Designing a minibinder against a DinB family protein

The target is a DinB family protein from Bacteroidota. Its site combines a helical surface with neighboring strands and loops, mixing hydrophobic patches with charged side chains.

Target sequence: MKSLLTLALLSLVIQLNAQTLHSDMPYRNIPNHPEVYSEGAIAARMIDGLGFRFYWATEGLTEADLNYKPSDGSRTTIETIQHIFDLTILIRNTALQEISVPPSNIEELDYVMLRQQTLQHLKTTADILRTSPDLSKYPIKFINREMPFWFLINGPISDAIWHCGQIASFRRTTGNPIRSDISFFTGTVKN

Starting binder, 63 residues: MKRVWTGEEEEKRQRIRNKLFEAYVLPGVDLSDLDDEDETFHEDDIDEDDDELRRMYDRLMKR

The two are predicted to dock like this:
Amino acid sequence: MKSLLTLALLSLVIQLNAQTLHSDMPYRNIPNHPEVYSEGAIAARMIDGLGFRFYWATEGLTEADLNYKPSDGSRTTIETIQHIFDLTILIRNTALQEISVPPSNIEELDYVMLRQQTLQHLKTTADILRTSPDLSKYPIKFINREMPFWFLINGPISDAIWHCGQIASFRRTTGNPIRSDISFFTGTVKN
Amino acid sequence: MKRVWTGEEEEKRQRIRNKLFEAYVLPGVDLSDLDDEDETFHEDDIDEDDDELRRMYDRLMKR
């Protein structure tokens, strides 16, 4: 039996899986823009901007940050993250041309998984839309109704961007603001 | 697995669940905008012992 080889291979698989999970957290930077200004490229660029904002708005939050809310009856930061995640279910399903149904409540994800999966939903959406020549092929679909892609833009996408701004403001209030070396204009991190 | 004698109750529950989710991810849409032609949603339709639907309704009402 080659026990040392078996242990080495298992350790390598564990390390590769850890690397893969870390590499699946996109939008630390906005990806390079495409050369063309197609319908899909423009829509995907808005998703890239949302992903970058979400990445940095939700980076490095403490338990105190996550539990903050500005008033009774408002969402806490973690509830706001949950809401953005659920908006991205609709956003992703629309890009996949799938019907959106409520997710199971048994998948109440913690902060780390909410953040990771939200970013992955956005990357999947952007990758699909970027090469799409005709956004009329991507209606929002529920079981009993459809809406044209325009409502995805002014609804869930814009709402998610707005909520990223709320989180940024909440962080300033709890004394843990977004890092000052983030350029939202260029989609880059200086240091 | 659902049984036949609970089918109508479960189907109504699923329609309510779908409407609450749709209103939650479609910002600014009233629940009345999501009514079917022959079915109007009332918040009394949510069983007070239905923890999932109650949570979905409550999160929808937050700002």

The binder's first helix and the following loop meet target residues including H83, D86, L87, L90, P102 and F142, while its second helix reaches R75, E79 and D86. Every residue named from G73 upward belongs to the target, and all substitutions are in the binder. The structures and binding outcomes here are all computational predictions, not measurements. Each candidate is built from, and compared with, the best design so far, the incumbent.

1. E22→M leaves predicted binding essentially unchanged. In the first helix, glutamate touches target F142 and forms a salt bridge with R145. Methionine touches both without the charge pairing, which suggests that the bridge is dispensable. The starting design remains the incumbent.

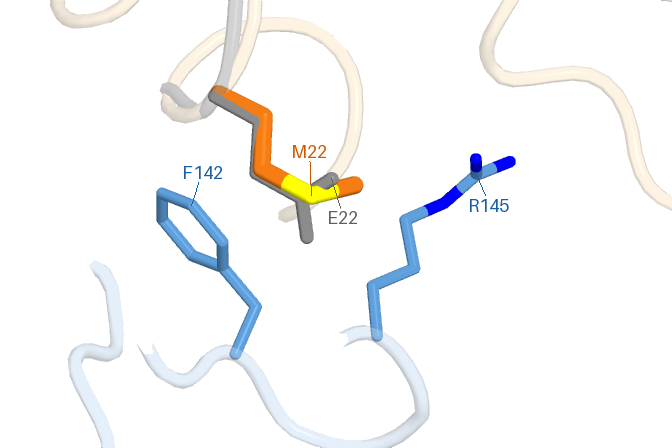
E22→M beside target F142 and R145, with the old side chain gray, the new one orange and target residues blue. Dashes in these pictures mark polar contacts in a single prediction; the description keeps to bonds found in a majority of the models.

2. V25→P is predicted to weaken binding sharply. Valine, in the first helix, nestles against target D86, L87, L90 and F142, whereas the proline variant cannot be placed reliably. Proline lacks a backbone NH and may distort the helix as well as spoil that fit.

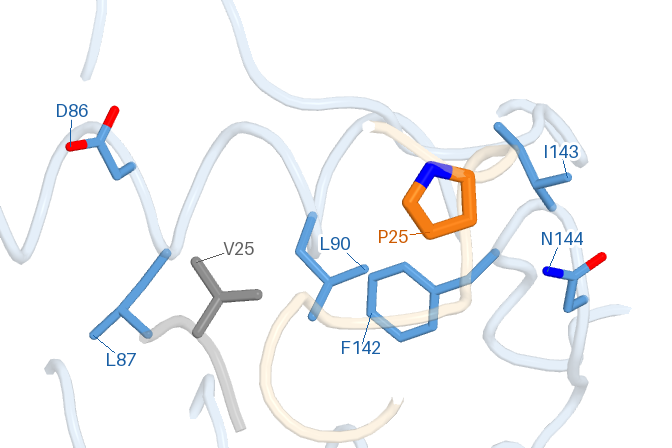
V25→P laid onto the earlier pose, near target D86, L87, L90 and F142.

3. With N18→I, E22→M, Y24→D and D51→E, predicted binding is improved. In the first helix, I18 rests against target P102, which asparagine only grazed, and M22 keeps the F142 contact. Y24 hydrogen-bonded to H83 and D86. Aspartate keeps the H83 bond and adds a salt bridge to R75, though it sits near the like-charged D86. Position 51 stays off the interface, and binder F21 trades P103 for I89 and I106. Better hydrophobic packing may contribute, but no substitution can be credited alone. All four are carried forward.

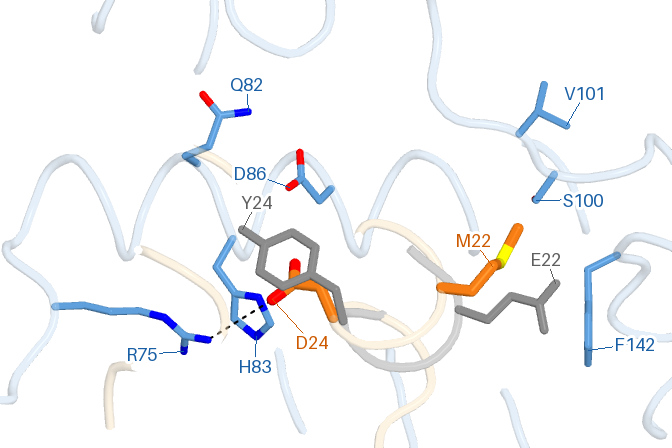
Y24→D and E22→M with target R75, H83, D86 and F142.

4. D47→E is computed to be favorable. Neither residue at this loop position makes steady contact with the target, so the contacts do not explain the gain. E47 joins the incumbent.

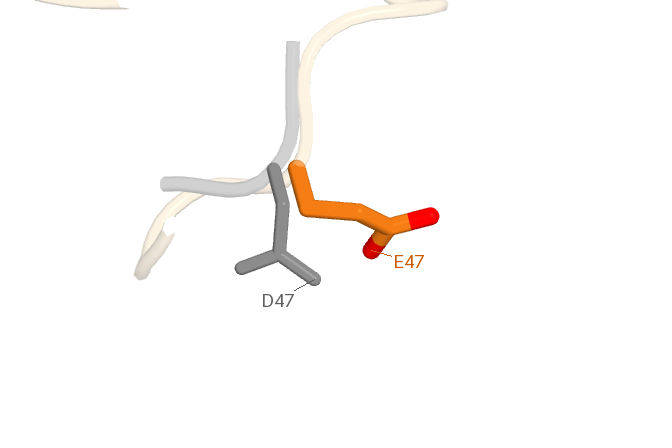
D47→E, with no target residue close enough to draw.

5. Predicted affinity is much lower with P27→A, L34→Q, L60→I and R63→K, and the model finds no convincing complex. The loop residue P27 lay against target G155 and D159, while the other three only brushed R145 or R75. Losing proline's contacts and rigidity is a plausible cause, but it is not tested separately.

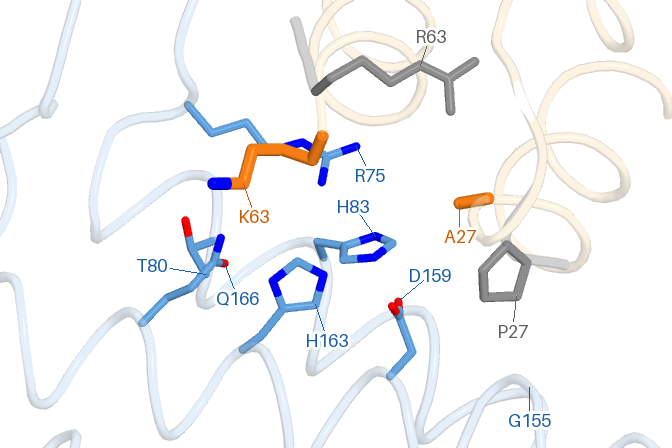
P27→A and R63→K laid onto the earlier pose, near target G155, D159 and R75.

6. For R17→H, predicted binding is reduced. Arginine reaches from the first helix to hydrogen-bond with the backbone of target P102 and P103. Histidine still touches P102 but makes neither bond, probably because it is too short. Binder R55 and M56 also lose contact with E107, so the incumbent keeps R17.

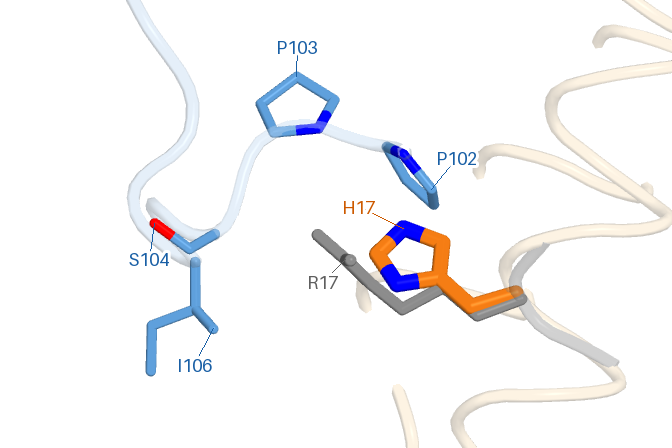
R17→H beside target P102, P103, S104 and I106.

7. Together, M22→Y, V25→L, L34→V and E52→L are computed to be strongly unfavorable. Y22 keeps target F142 and adds hydrogen bonds to the backbone of S100 and I143. L52 still touches E107, and position 34 stays peripheral. However, L25 loses valine's contact with F142, while binder L26 and P27 lose M147 and G155. The larger leucine may displace the adjoining loop, a cost that new hydrogen bonds would not necessarily repay.

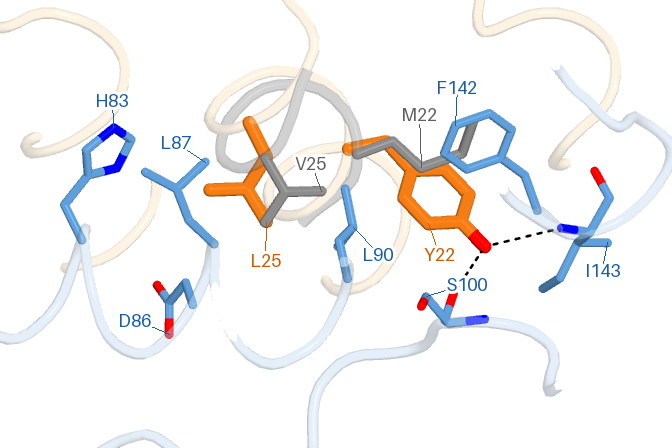
V25→L and M22→Y with target L87, L90, S100, F142 and I143.

8. The combination R17→L, V25→L, R55→K and K62→L is predicted to weaken binding greatly. L17 cannot hydrogen-bond to the target backbone, and L25 again misses F142. In the second helix, K55 loses arginine's salt bridge to E107, and L62 loses lysine's bridge to E79. With so many interactions gone, the blame cannot be divided.

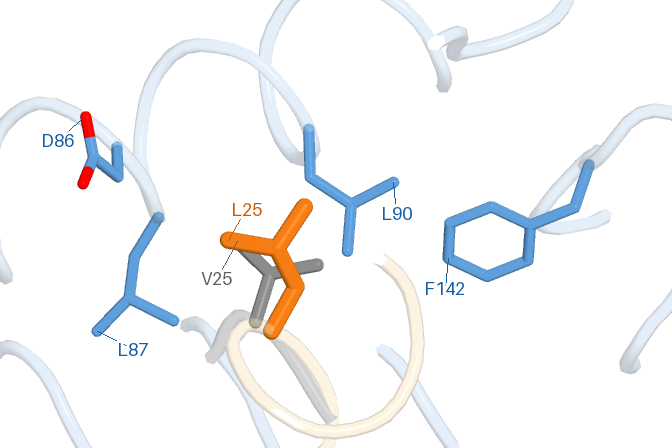
V25→L among target D86, L87, L90 and F142.

9. With D24→Q, L34→I, R55→K and R59→N, predicted affinity is far lower. Q24 keeps the hydrogen bond to target H83 without the charge conflict, I34 gains a backbone hydrogen bond to R145, and K55 pairs with E108 instead of E107. The most conspicuous loss is in the second helix at position 59. Arginine bridged D86 and E107 and contacted R75, E79 and Q82, whereas the short, neutral asparagine only skims R75. That makes R59→N the leading suspect, though it is not isolated.

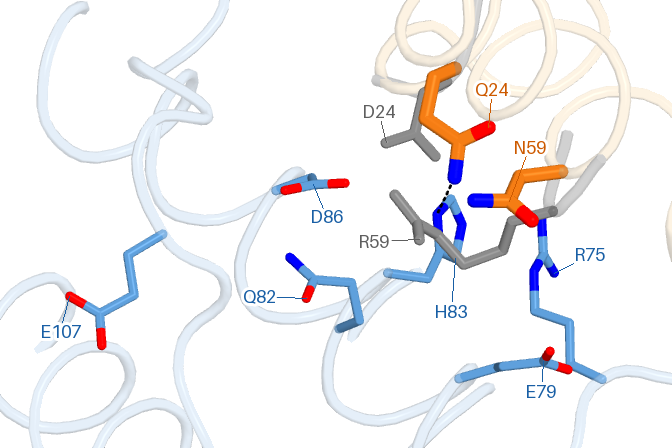
R59→N and D24→Q with target R75, E79, Q82, H83, D86 and E107.

10. E11→A, I16→M and D30→S are predicted to strengthen binding. None of these positions touches the target steadily, before or after. Alanine and methionine suit helices and might stabilize the first one, but the contacts offer no explanation. All three enter the incumbent.

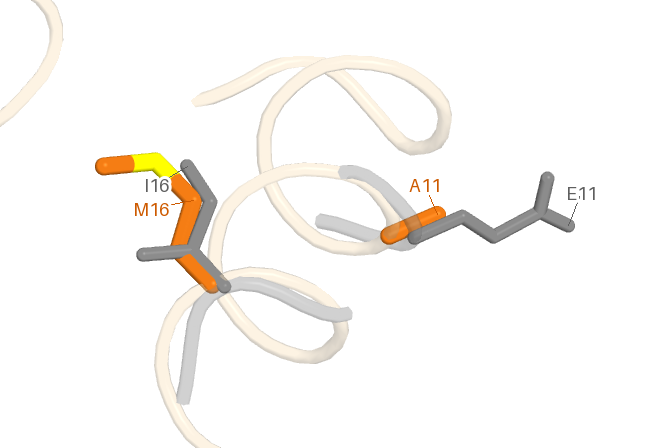
E11→A and I16→M, with no target residue near enough to show.

11. For V25→F, D33→Y and K62→W, predicted binding is severely reduced, and no dependable binding arrangement emerges. Phenylalanine may be too bulky for valine's place beside target L87 and L90, and tryptophan cannot replace lysine's salt bridge to E79. The loop residue D33 had only marginal contact with R145.

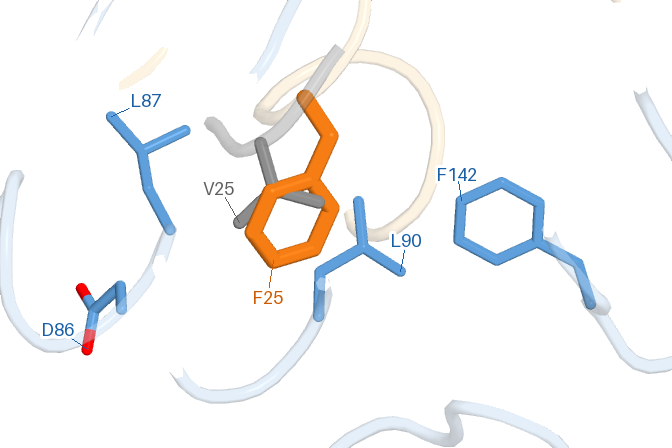
V25→F beside target D86, L87, L90 and F142.

12. Predicted affinity is lower after M16→I, I18→R, M22→E and S30→D. R18 leans on target I143, which isoleucine only grazed, and E22 restores the R145 salt bridge, but binder F21 loses F142. Positions 16 and 30 revert to their starting residues and stay off the interface. The lost aromatic contact may matter, and the restored bridge does not rescue the set.

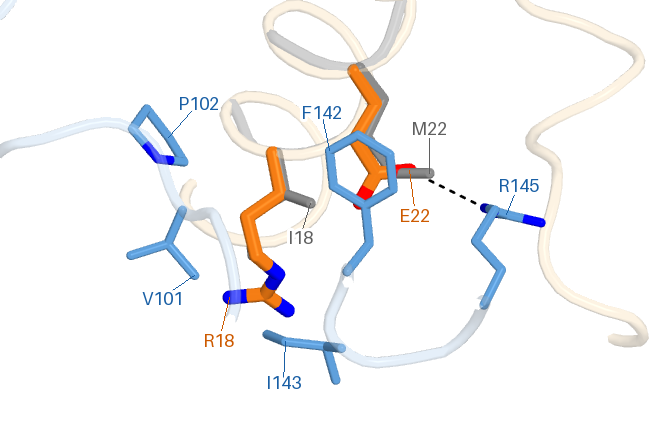
M22→E and I18→R with target P102, F142, I143 and R145.

13. F21→L, V25→D, L34→I and L60→A are computed to be highly unfavorable, leaving the binder's placement uncertain. From the first helix, F21 spanned target I89, V101, P102, I106 and F142, a patch that leucine probably cannot cover. D25 would put a negative charge beside D86 and hydrophobic side chains. Positions 34 and 60 contributed little contact.

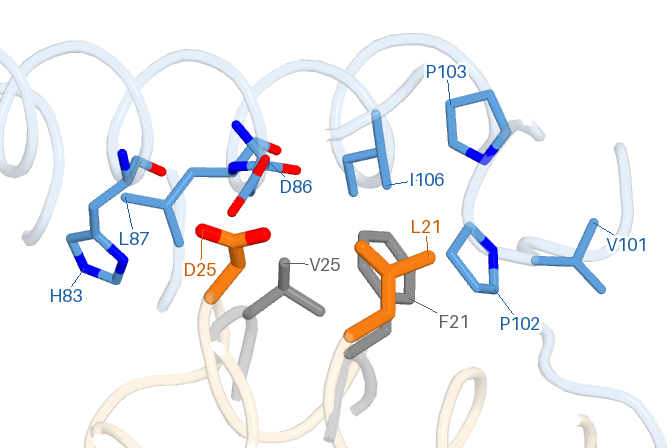
V25→D and F21→L laid onto the earlier pose, near target D86, L87, V101, P102 and I106.

14. With R17→Y, V25→G and R55→N, predicted binding is greatly reduced, and the complex is not reliably modelled. Tyrosine is unlikely to reproduce arginine's bonds to the target backbone, glycine leaves nothing to fill valine's space, and asparagine has no charge to pair with E107. Any of these could contribute.

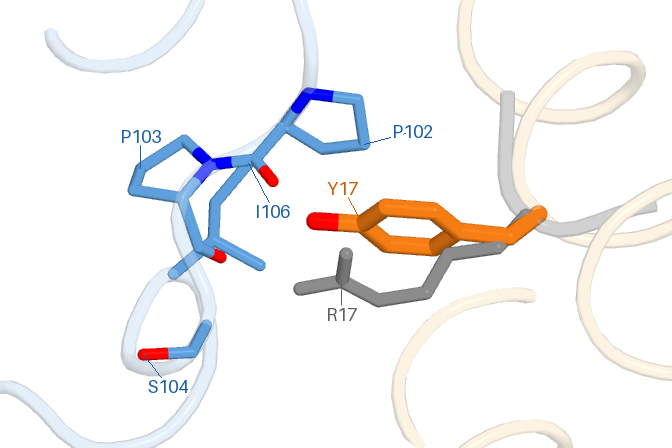
R17→Y laid onto the earlier pose, beside target P102, P103, S104 and I106.

15. M22→R, D24→S, L26→E and L60→P are predicted to weaken binding drastically, with no trustworthy structure of the complex. M22 touched target F142, and D24 hydrogen-bonded to H83. Glutamate puts a charge where the loop residue L26 lay against F142 and M147, and proline may break the second helix. These last two look the most disruptive, on chemical grounds alone.

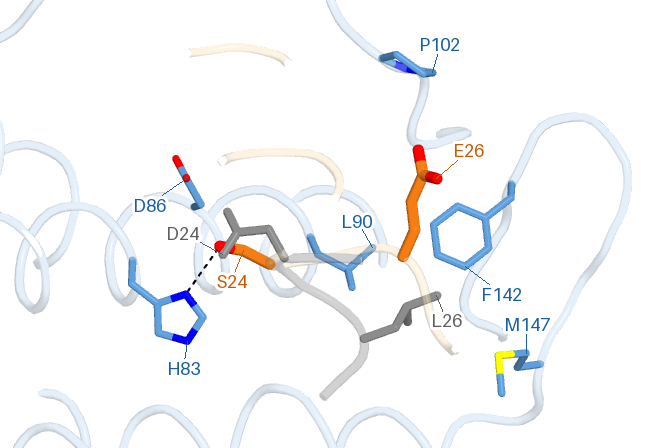
D24→S and L26→E with target H83, D86, F142 and M147.

16. V25→N gives much lower predicted affinity, and the binder finds no well-defined position. Asparagine is close to valine in size, but its polar amide is probably a poor partner for target L87, L90 and F142. As a lone substitution, it shows how sensitive the prediction is to this position.

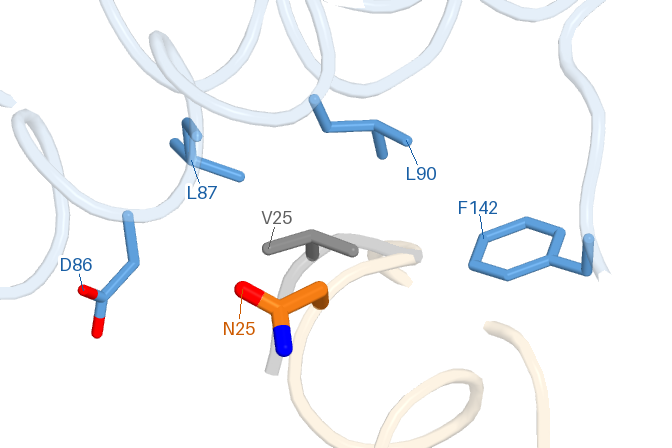
V25→N among target D86, L87, L90 and F142.

The best design overall is candidate 10, which carries E11→A, I16→M, N18→I, E22→M, Y24→D, D30→S, D47→E and D51→E. Its interface is confidently modelled, and its predicted binding is greatly improved over the start.

Final binder: MKRVWTGEEEAKRQRMRIKLFMADVLPGVSLSDLDDEDETFHEDDIEEDDEELRRMYDRLMKR

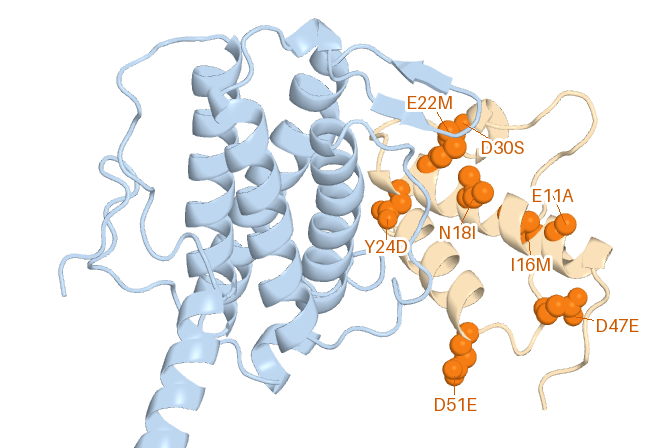
The final complex, with the target pale blue, the binder pale orange and side chains that differ from the start as orange spheres.

The predictions favor a hydrophobic center bordered by polar contacts. The clearest preferences, supported by single substitutions, are valine at binder position 25, against target L87, L90 and F142, and arginine at 17, reaching the backbone of P102 and P103. Every candidate that replaces V25 fares far worse, whether the new residue is larger, smaller, polar or proline.

Evidence from combined substitutions favors keeping aromatic F21 on the patch around P102 and F142, hydrophobic L26 against F142 and M147, and P27 against G155 and D159. It also favors long, positive side chains on the second helix: R55 for target E107, R59 for D86 and E107, and K62 for E79. Binder position 24 hydrogen-bonds to H83 as tyrosine, aspartate or glutamine, and position 22 needs no salt bridge to R145. Substitutions away from the interface can improve the prediction for reasons the contacts do not reveal. The changes to avoid are charge or polarity in the hydrophobic center, proline within the helices, and shortening or neutralizing the basic side chains that reach the target.